# Edits to an antibody Fv against a Chitinophaga DUF1292 protein

The binder, an antibody Fv, covered the C-terminal helix of a DUF1292 domain-containing protein from Chitinophaga, the methionine just beyond it, and the neighbouring strands. This surface offered a hydrophobic patch bordered by glutamates, along with a tyrosine and asparagines on the strands. All structures and binding effects described here were computed, not measured.

Target sequence: MQRKTIYINYNGENTQVDVEDTGTERSFLVYIAGDEGHLNISVKTDSEGNENWYEGEQATPRAKEIGELIELATM

Starting Fv: VH: EVQLVQSGAEVKEPGSSVKVSCKASGGTFSDLAISWVRQAPGQGLEWMGVILISKDITNYAQKFQGRVTITADESTTTVYMELSSLRSDDTALYYCARVLRIEDDGGIAYFVFDPWGQGTLVTVSS VL: AIRMTQSPSSLSASVGDRVTITCRASQSVISYLNWYQQKPGKAPKVLIYGASSLHSGVPSRFSGSGSGTDFTLTISRLQPEDFATYYCQQVLTVETSFGGGTKVEIK

Predicted complex (target, then binder):
Amino acid sequence: MQRKTIYINYNGENTQVDVEDTGTERSFLVYIAGDEGHLNISVKTDSEGNENWYEGEQATPRAKEIGELIELATM
Amino acid sequence: EVQLVQSGAEVKEPGSSVKVSCKASGGTFSDLAISWVRQAPGQGLEWMGVILISKDITNYAQKFQGRVTITADESTTTVYMELSSLRSDDTALYYCARVLRIEDDGGIAYFVFDPWGQGTLVTVSS
Amino acid sequence: AIRMTQSPSSLSASVGDRVTITCRASQSVISYLNWYQQKPGKAPKVLIYGASSLHSGVPSRFSGSGSGTDFTLTISRLQPEDFATYYCQQVLTVETSFGGGTKVEIK
Repeated sequence: MQRKTIYINYNGENTQVDVEDTGTERSFLVYIAGDEGHLNISVKTDSEGNENWYEGEQATPRAKEIGELIELATM
Repeated sequence: EVQLVQSGAEVKEPGSSVKVSCKASGGTFSDLAISWVRQAPGQGLEWMGVILISKDITNYAQKFQGRVTITADESTTTVYMELSSLRSDDTALYYCARVLRIEDDGGIAYFVFDPWGQGTLVTVSS
Repeated sequence: AIRMTQSPSSLSASVGDRVTITCRASQSVISYLNWYQQKPGKAPKVLIYGASSLHSGVPSRFSGSGSGTDFTLTISRLQPEDFATYYCQQVLTVETSFGGGTKVEIK
């Protein structure tokens, strides 16, 4: 899987995002400033056509915020 | 071929708000991303914010956060920028511009502003 | 936001001169850098994207180079229509930013 790197401004910090497009689910490795690891962010479309952003398996406000920045960076 | 036509010049009092329109034609309106950029007299270019119309997602420069709102109206194919709590140093030429995505052979995406509207002069009286 | 510093702020040159304009970013923008030309009373027009790629319809006398933090726009043989102000723009981040501009004037 070839990774594509983009950058977002999150909490005032330039934040690296590695993009994985598997065809059925969009997933992202987000490297929060000061953290050694990464967040696993993904977007899933429900049966009604709504997109929901997940941090791991949980839909969170942070995942939604990061997801909107990702949409802007990847438009 | 996308074209952007902006509303006419405005003279505003300090403390008021201004709402500038940017009507898009050509192409599919919902596919557009529109940025707003201002230029004070004799000064450089200053990015204010962007809207991704299809998802109604906005992002604003930190300097303008809380004072600027960018919206889109599908029925009129028009994007609006509203700047509140105006002061004299908000006097500027305000541009809308389409964010154009250019992809190279390696799949790397680049973004340019093309085309631009003609600009809207907003003068905030002293 | 990433700060972009252009130099010089202005220069005087003659038709036929080689003109070099520089742009420095406060942190690496990789190659996500554009160059624009703006003439008085007109909107900016994109010249270069991706640090070095010519946008459609731009004359080959314009060239861009650099990566990371230091970038250069070169006009190899200045023409009368090239007297304008030039801006760099980083597009690494969604909150994009422009340099302060370089005005190229007739000597």

Residues were numbered sequentially along each chain, not by an antibody scheme. At the start, all three heavy-chain CDR loops met around target Met75, CDR-H2 lay along the helix, and the light chain reached target Tyr7, Asn9 and Asn14.

1. Heavy-chain Gly106Asp + Ile108Leu changed two CDR-H3 residues that had no persistent contact with the target. After these edits, the predicted affinity was higher than that of the starting Fv, and both were kept. Neither new residue settled against the target, so the contacts did not explain the gain.

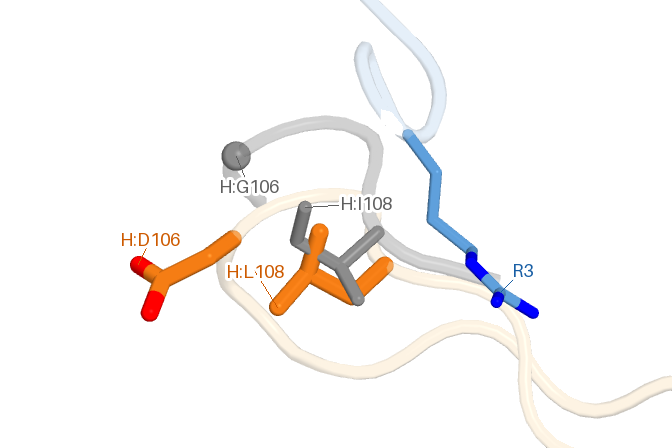
Heavy-chain Gly106Asp + Ile108Leu near target Arg3, with old side chains in gray, new ones in orange and target residues in blue. Dashes in these pictures mark polar contacts in a single prediction; only those that persist from model to model count as bonds in the text.

2. Heavy-chain Gly107Asp + Phe111Asn replaced a CDR-H3 glycine, by then without a stable target contact, and a ring in the same loop that rested on target Met75. When introduced, the pair impaired predicted binding and was dropped. The asparagine only grazed target Leu72 and Met75, and hydrogen bonds were lost from heavy-chain Arg101 to the Met75 backbone and from light-chain Gln27 to target Asn14. A small polar amide probably covered the methionine less well than the ring had.

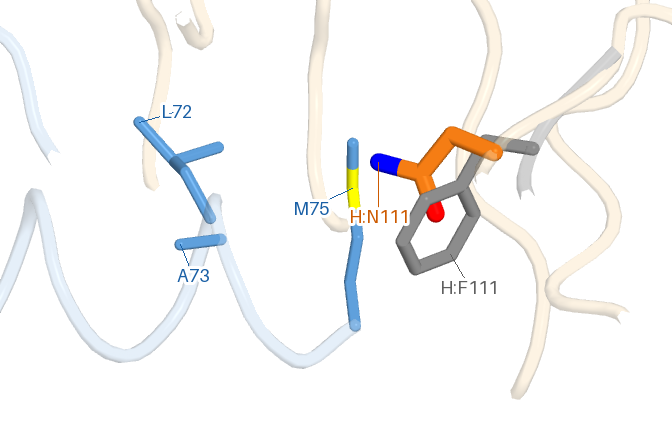
Heavy-chain Phe111Asn beside target Leu72, Ala73 and Met75.

3. Heavy-chain Glu103Ser + light-chain Leu92Ala altered a CDR-H3 residue with no regular partner and a CDR-L3 leucine lying against target Tyr7. Relative to the best design so far, the mutant reduced computed binding and was set aside. Alanine scarcely reached the tyrosine, suggesting a cost from lost hydrophobic contact.

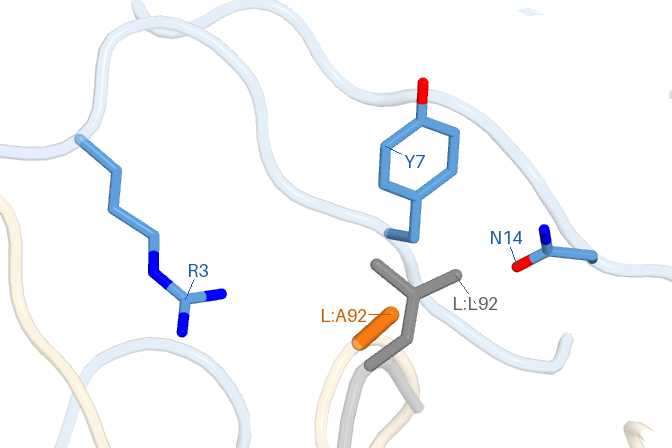
Light-chain Leu92Ala with target Arg3, Tyr7 and Asn14.

4. Heavy-chain Arg101His + light-chain Glu95Gln replaced CDR-H3 and CDR-L3 residues that hydrogen-bonded to the target's Met75 backbone and Asn9, respectively. In the predictions, the mutant looked like neither a better nor a worse binder than the best design so far, which stayed unchanged. Both new residues touched the same partners without hydrogen bonds. Light-chain Thr93 gained contact with target Tyr7 and Ile8, while heavy-chain Phe111 left Met75 and light-chain Val94 left target Ala73. Gains and losses may have cancelled.

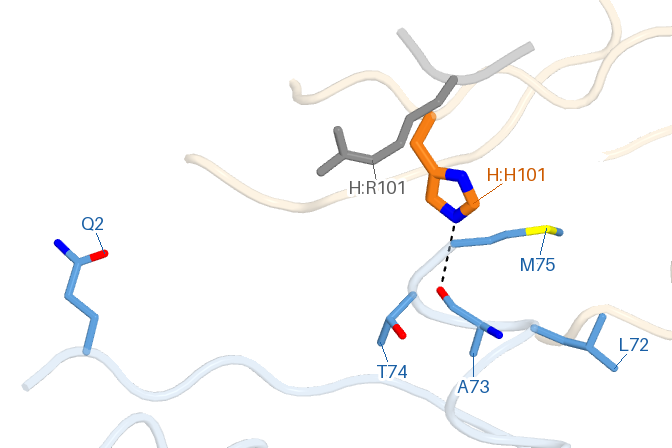
Heavy-chain Arg101His with target Gln2 and Leu72 through Met75.

5. Heavy-chain Val99Ile + Phe111Asn changed two CDR-H3 residues in contact with target Met75. The expected affinity was lower after these edits, and neither was kept. Isoleucine still met the methionine but asparagine hardly did, and heavy-chain Arg101 moved its hydrogen bond to the backbone of target Ala73. As in mutant 2, the missing ring was a plausible cause, though it was never removed alone.

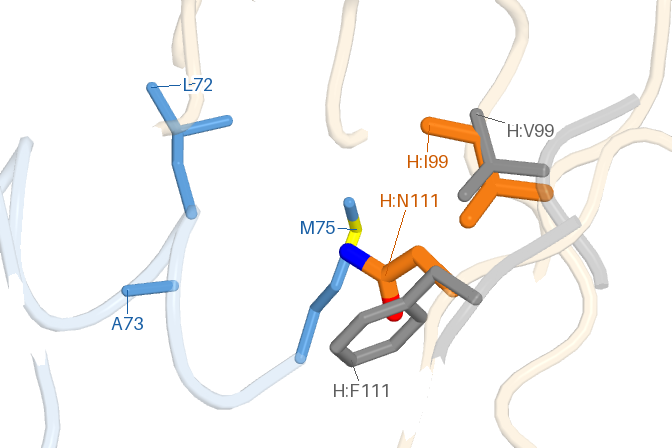
Heavy-chain Val99Ile + Phe111Asn around target Leu72, Ala73 and Met75.

6. Heavy-chain Leu52Phe + Gly107Ser replaced a CDR-H2 leucine touching target Glu71 and Met75, and the unengaged CDR-H3 glycine. Introducing them severely impaired predicted binding, and they were discarded. The Fv could no longer be placed reliably on the target, so its new contacts were unknown. The rigid phenyl ring may have been too large for the space beside the helix.

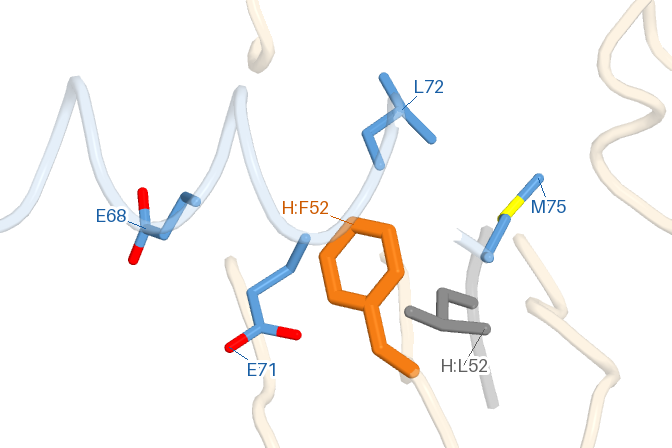
Heavy-chain Leu52Phe with target Glu68, Glu71, Leu72 and Met75.

7. Heavy-chain Ile53Val + Val99Ile shortened a CDR-H2 residue with no lasting target contact and enlarged the valine on target Met75. Their computed effect was to reduce binding, and the best design so far stood. Isoleucine kept the methionine contact, and heavy-chain Val50 gained one with target Leu72. These contacts left the decline unexplained.

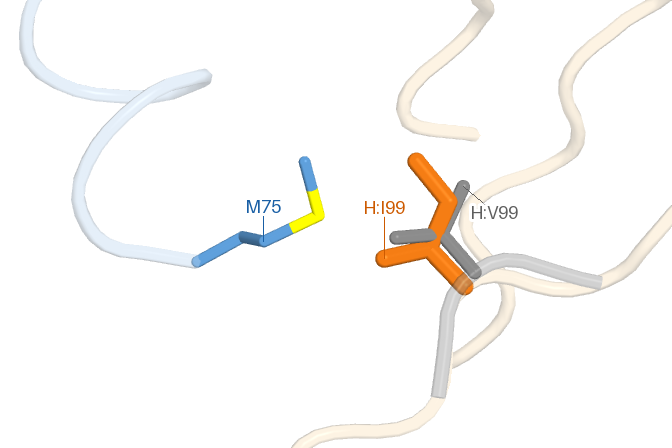
Heavy-chain Val99Ile next to target Met75.

8. Heavy-chain Ala33Tyr changed a CDR-H1 alanine whose methyl group touched target Met75. As modelled, the mutant looked like a far worse binder than the best design so far and was rejected. Tyrosine contacted target Leu72 and Met75 and hydrogen-bonded to the Leu72 backbone. However, heavy-chain Leu52 and Val99 lost the methionine, and heavy-chain Arg101 lost its hydrogen bond there. The large ring apparently made its own contacts by disrupting the pocket around Met75.

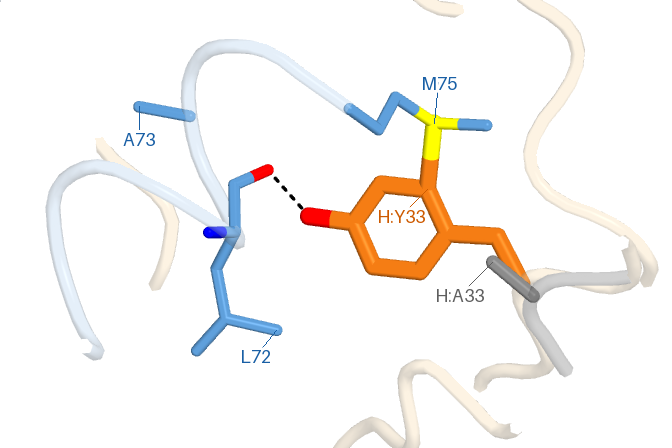
Heavy-chain Ala33Tyr with target Leu72, Ala73 and Met75.

9. Heavy-chain Lys55Asp + Phe111Tyr altered the ring on target Met75 and a CDR-H2 lysine that formed salt bridges with target Glu51 and Glu71, close to target Arg26. After these edits, the predicted affinity was far lower, and they were dropped. No dependable binding arrangement emerged. Repulsion between aspartate and the glutamates was a likely cause, although the added hydroxyl could also have contributed.

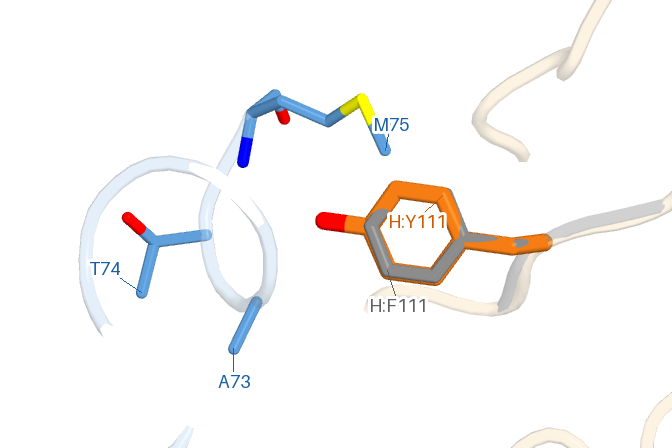
Heavy-chain Phe111Tyr, laid onto the earlier design's pose, with target Ala73, Thr74 and Met75.

10. Heavy-chain Leu52Phe + Val99Phe put aromatic rings at two positions flanking target Met75, the first also touching target Glu71. In this binder, the pair greatly impaired computed binding and was not retained. The geometry of the complex became uncertain, as in mutant 6, which shared Leu52Phe. Crowding around the methionine would account for both results.

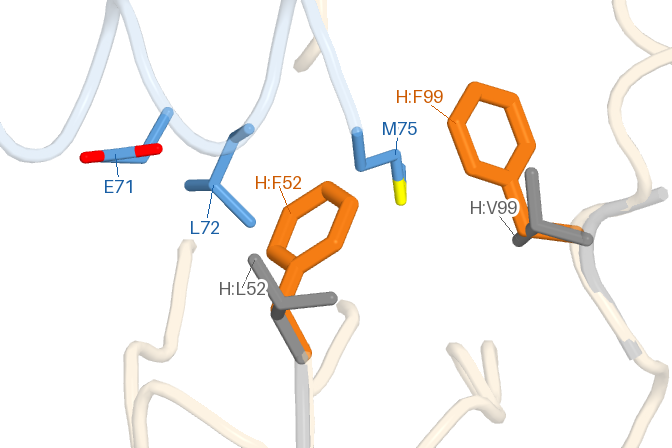
Heavy-chain Leu52Phe + Val99Phe, laid onto the earlier design's pose, with target Glu71, Leu72 and Met75.

11. Heavy-chain Lys55Leu + Ile57Tyr replaced the salt-bridging lysine and a CDR-H2 isoleucine lying across target Glu68, Glu71 and Leu72. Relative to the best design so far, the mutant sharply reduced predicted binding and was discarded. Its position on the target could not be established. Like mutant 9, it lacked the positive charge facing the glutamates, a plausible common cause, though the tyrosine's bulk might also have mattered.

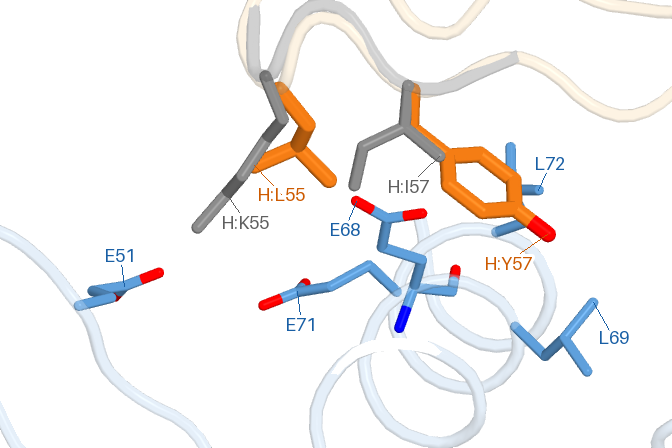
Heavy-chain Lys55Leu + Ile57Tyr, laid onto the earlier design's pose, with target Glu51, Glu68, Glu71 and Leu72.

12. Heavy-chain Asn59Phe + light-chain Ile30Ala changed a CDR-H2 contact with target Leu72 and a CDR-L1 contact with target Tyr7. The mutant looked like a much worse binder in the predictions and was set aside. The Fv shifted, with phenylalanine against target Glu68 and alanine just brushing target Gly12. Despite some new contacts near the helix end, heavy-chain Lys55 lost its salt bridge to target Glu51, and heavy-chain Ile57 left Glu68 and Leu72. Either the new ring or the lost hold on Tyr7 could have driven the movement.

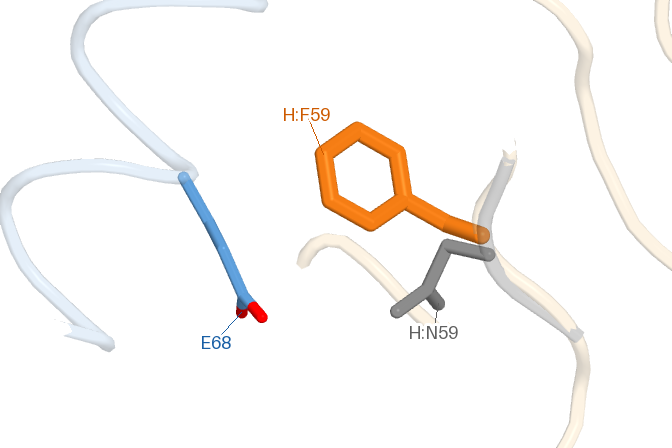
Heavy-chain Asn59Phe near target Glu68, with the old binder laid onto the new pose.

13. Heavy-chain Ile57Leu + light-chain Leu92Arg replaced the isoleucine on target Glu68, Glu71 and Leu72 and the leucine on target Tyr7. Afterwards the computed affinity was far lower, and neither edit was kept. The Fv moved, the new leucine missed Glu71, and arginine made only glancing contact with Tyr7. Hydrogen bonds to target Met75 and Asn14 also disappeared. Together with mutant 3, this suggested that light-chain position 92 needed a sizeable hydrophobic side chain.

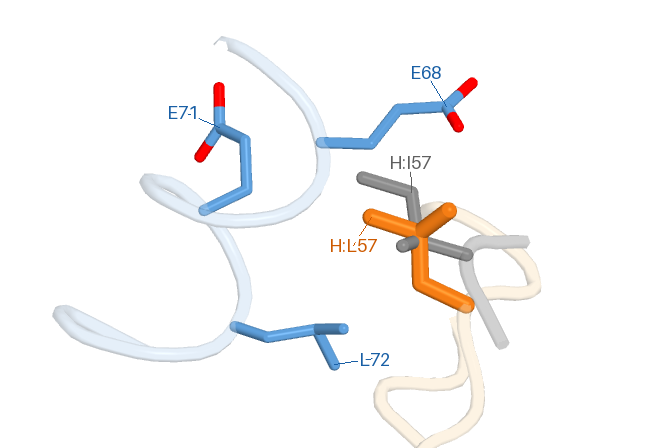
Heavy-chain Ile57Leu with target Glu68, Glu71 and Leu72.

14. Heavy-chain Leu100Gly + light-chain Glu95Asp removed a CDR-H3 side chain with no consistent target contact and shortened the acid hydrogen-bonded to target Asn9. When introduced, the pair improved predicted binding and was carried forward. Aspartate kept the hydrogen bond and also nestled against Asn9. The shorter side chain may have fitted more closely, or glycine may have relaxed CDR-H3; the two effects were not separated.

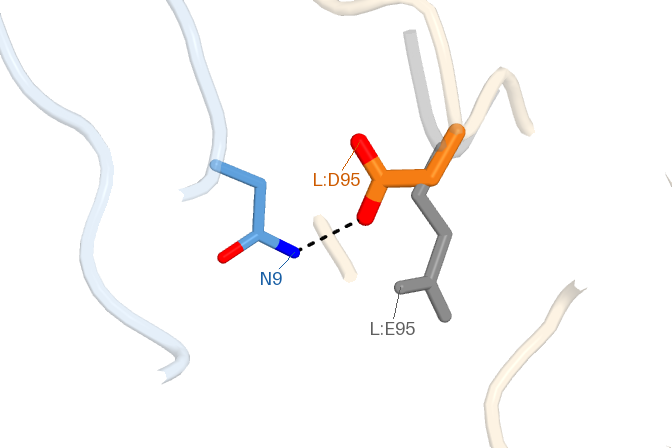
Light-chain Glu95Asp beside target Asn9.

15. Heavy-chain Asn59Arg changed only the CDR-H2 asparagine touching target Leu72. Relative to the best design so far, it improved computed binding and was kept. Arginine lay against target Leu69 and Leu72 and hydrogen-bonded to the backbone of target Asn9, while light-chain Tyr32 gained contact with target Tyr7. Its flexible stem and polar tip probably bridged helix and strand in a way that phenylalanine in mutant 12 could not.

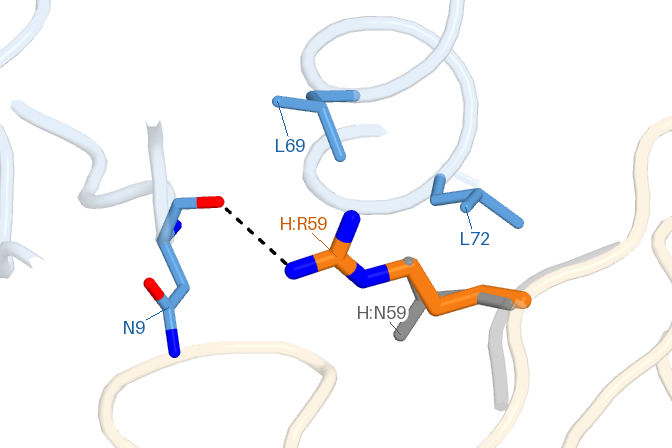
Heavy-chain Asn59Arg with target Asn9, Leu69 and Leu72.

The best design overall was mutant 15, carrying heavy-chain Asn59Arg + Leu100Gly + Gly106Asp + Ile108Leu and light-chain Glu95Asp. It was predicted to bind far better than the starting Fv, with a confidently modelled interface.

Final Fv: VH: EVQLVQSGAEVKEPGSSVKVSCKASGGTFSDLAISWVRQAPGQGLEWMGVILISKDITRYAQKFQGRVTITADESTTTVYMELSSLRSDDTALYYCARVGRIEDDDGLAYFVFDPWGQGTLVTVSS VL: AIRMTQSPSSLSASVGDRVTITCRASQSVISYLNWYQQKPGKAPKVLIYGASSLHSGVPSRFSGSGSGTDFTLTISRLQPEDFATYYCQQVLTVDTSFGGGTKVEIK

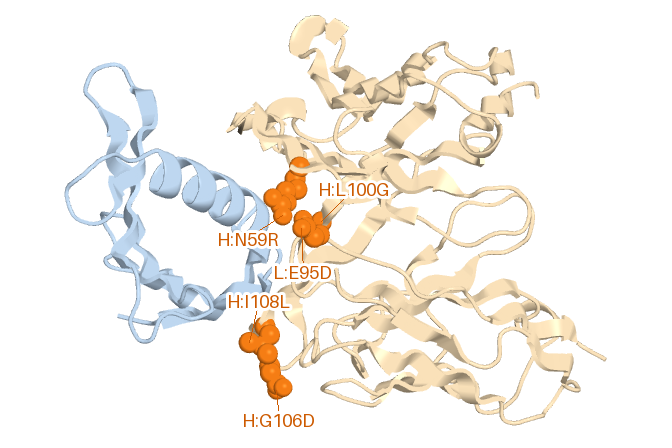
The final complex, with the target in pale blue, the binder in pale orange and side chains that differ from the start as orange spheres.

Overall, the predictions favored a snug hydrophobic pocket for target Met75, formed by a small heavy-chain Ala33, aliphatic Leu52 and Val99, and aromatic Phe111. Along the helix, they favored a positive heavy-chain Lys55 facing target Glu51 and Glu71, a branched heavy-chain Ile57, and a long hydrogen-bond donor, arginine, at heavy-chain position 59. On the strands, they favored hydrophobic light-chain Ile30 and Leu92 against target Tyr7, and a short hydrogen-bonding light-chain Asp95 at target Asn9. They argued against adding bulk around the methionine, or removing its aromatic cover, the lysine's charge or the tyrosine's hydrophobic partners. Only heavy-chain Ala33Tyr and Asn59Arg were tested alone, so the other preferences remained inferences from paired edits.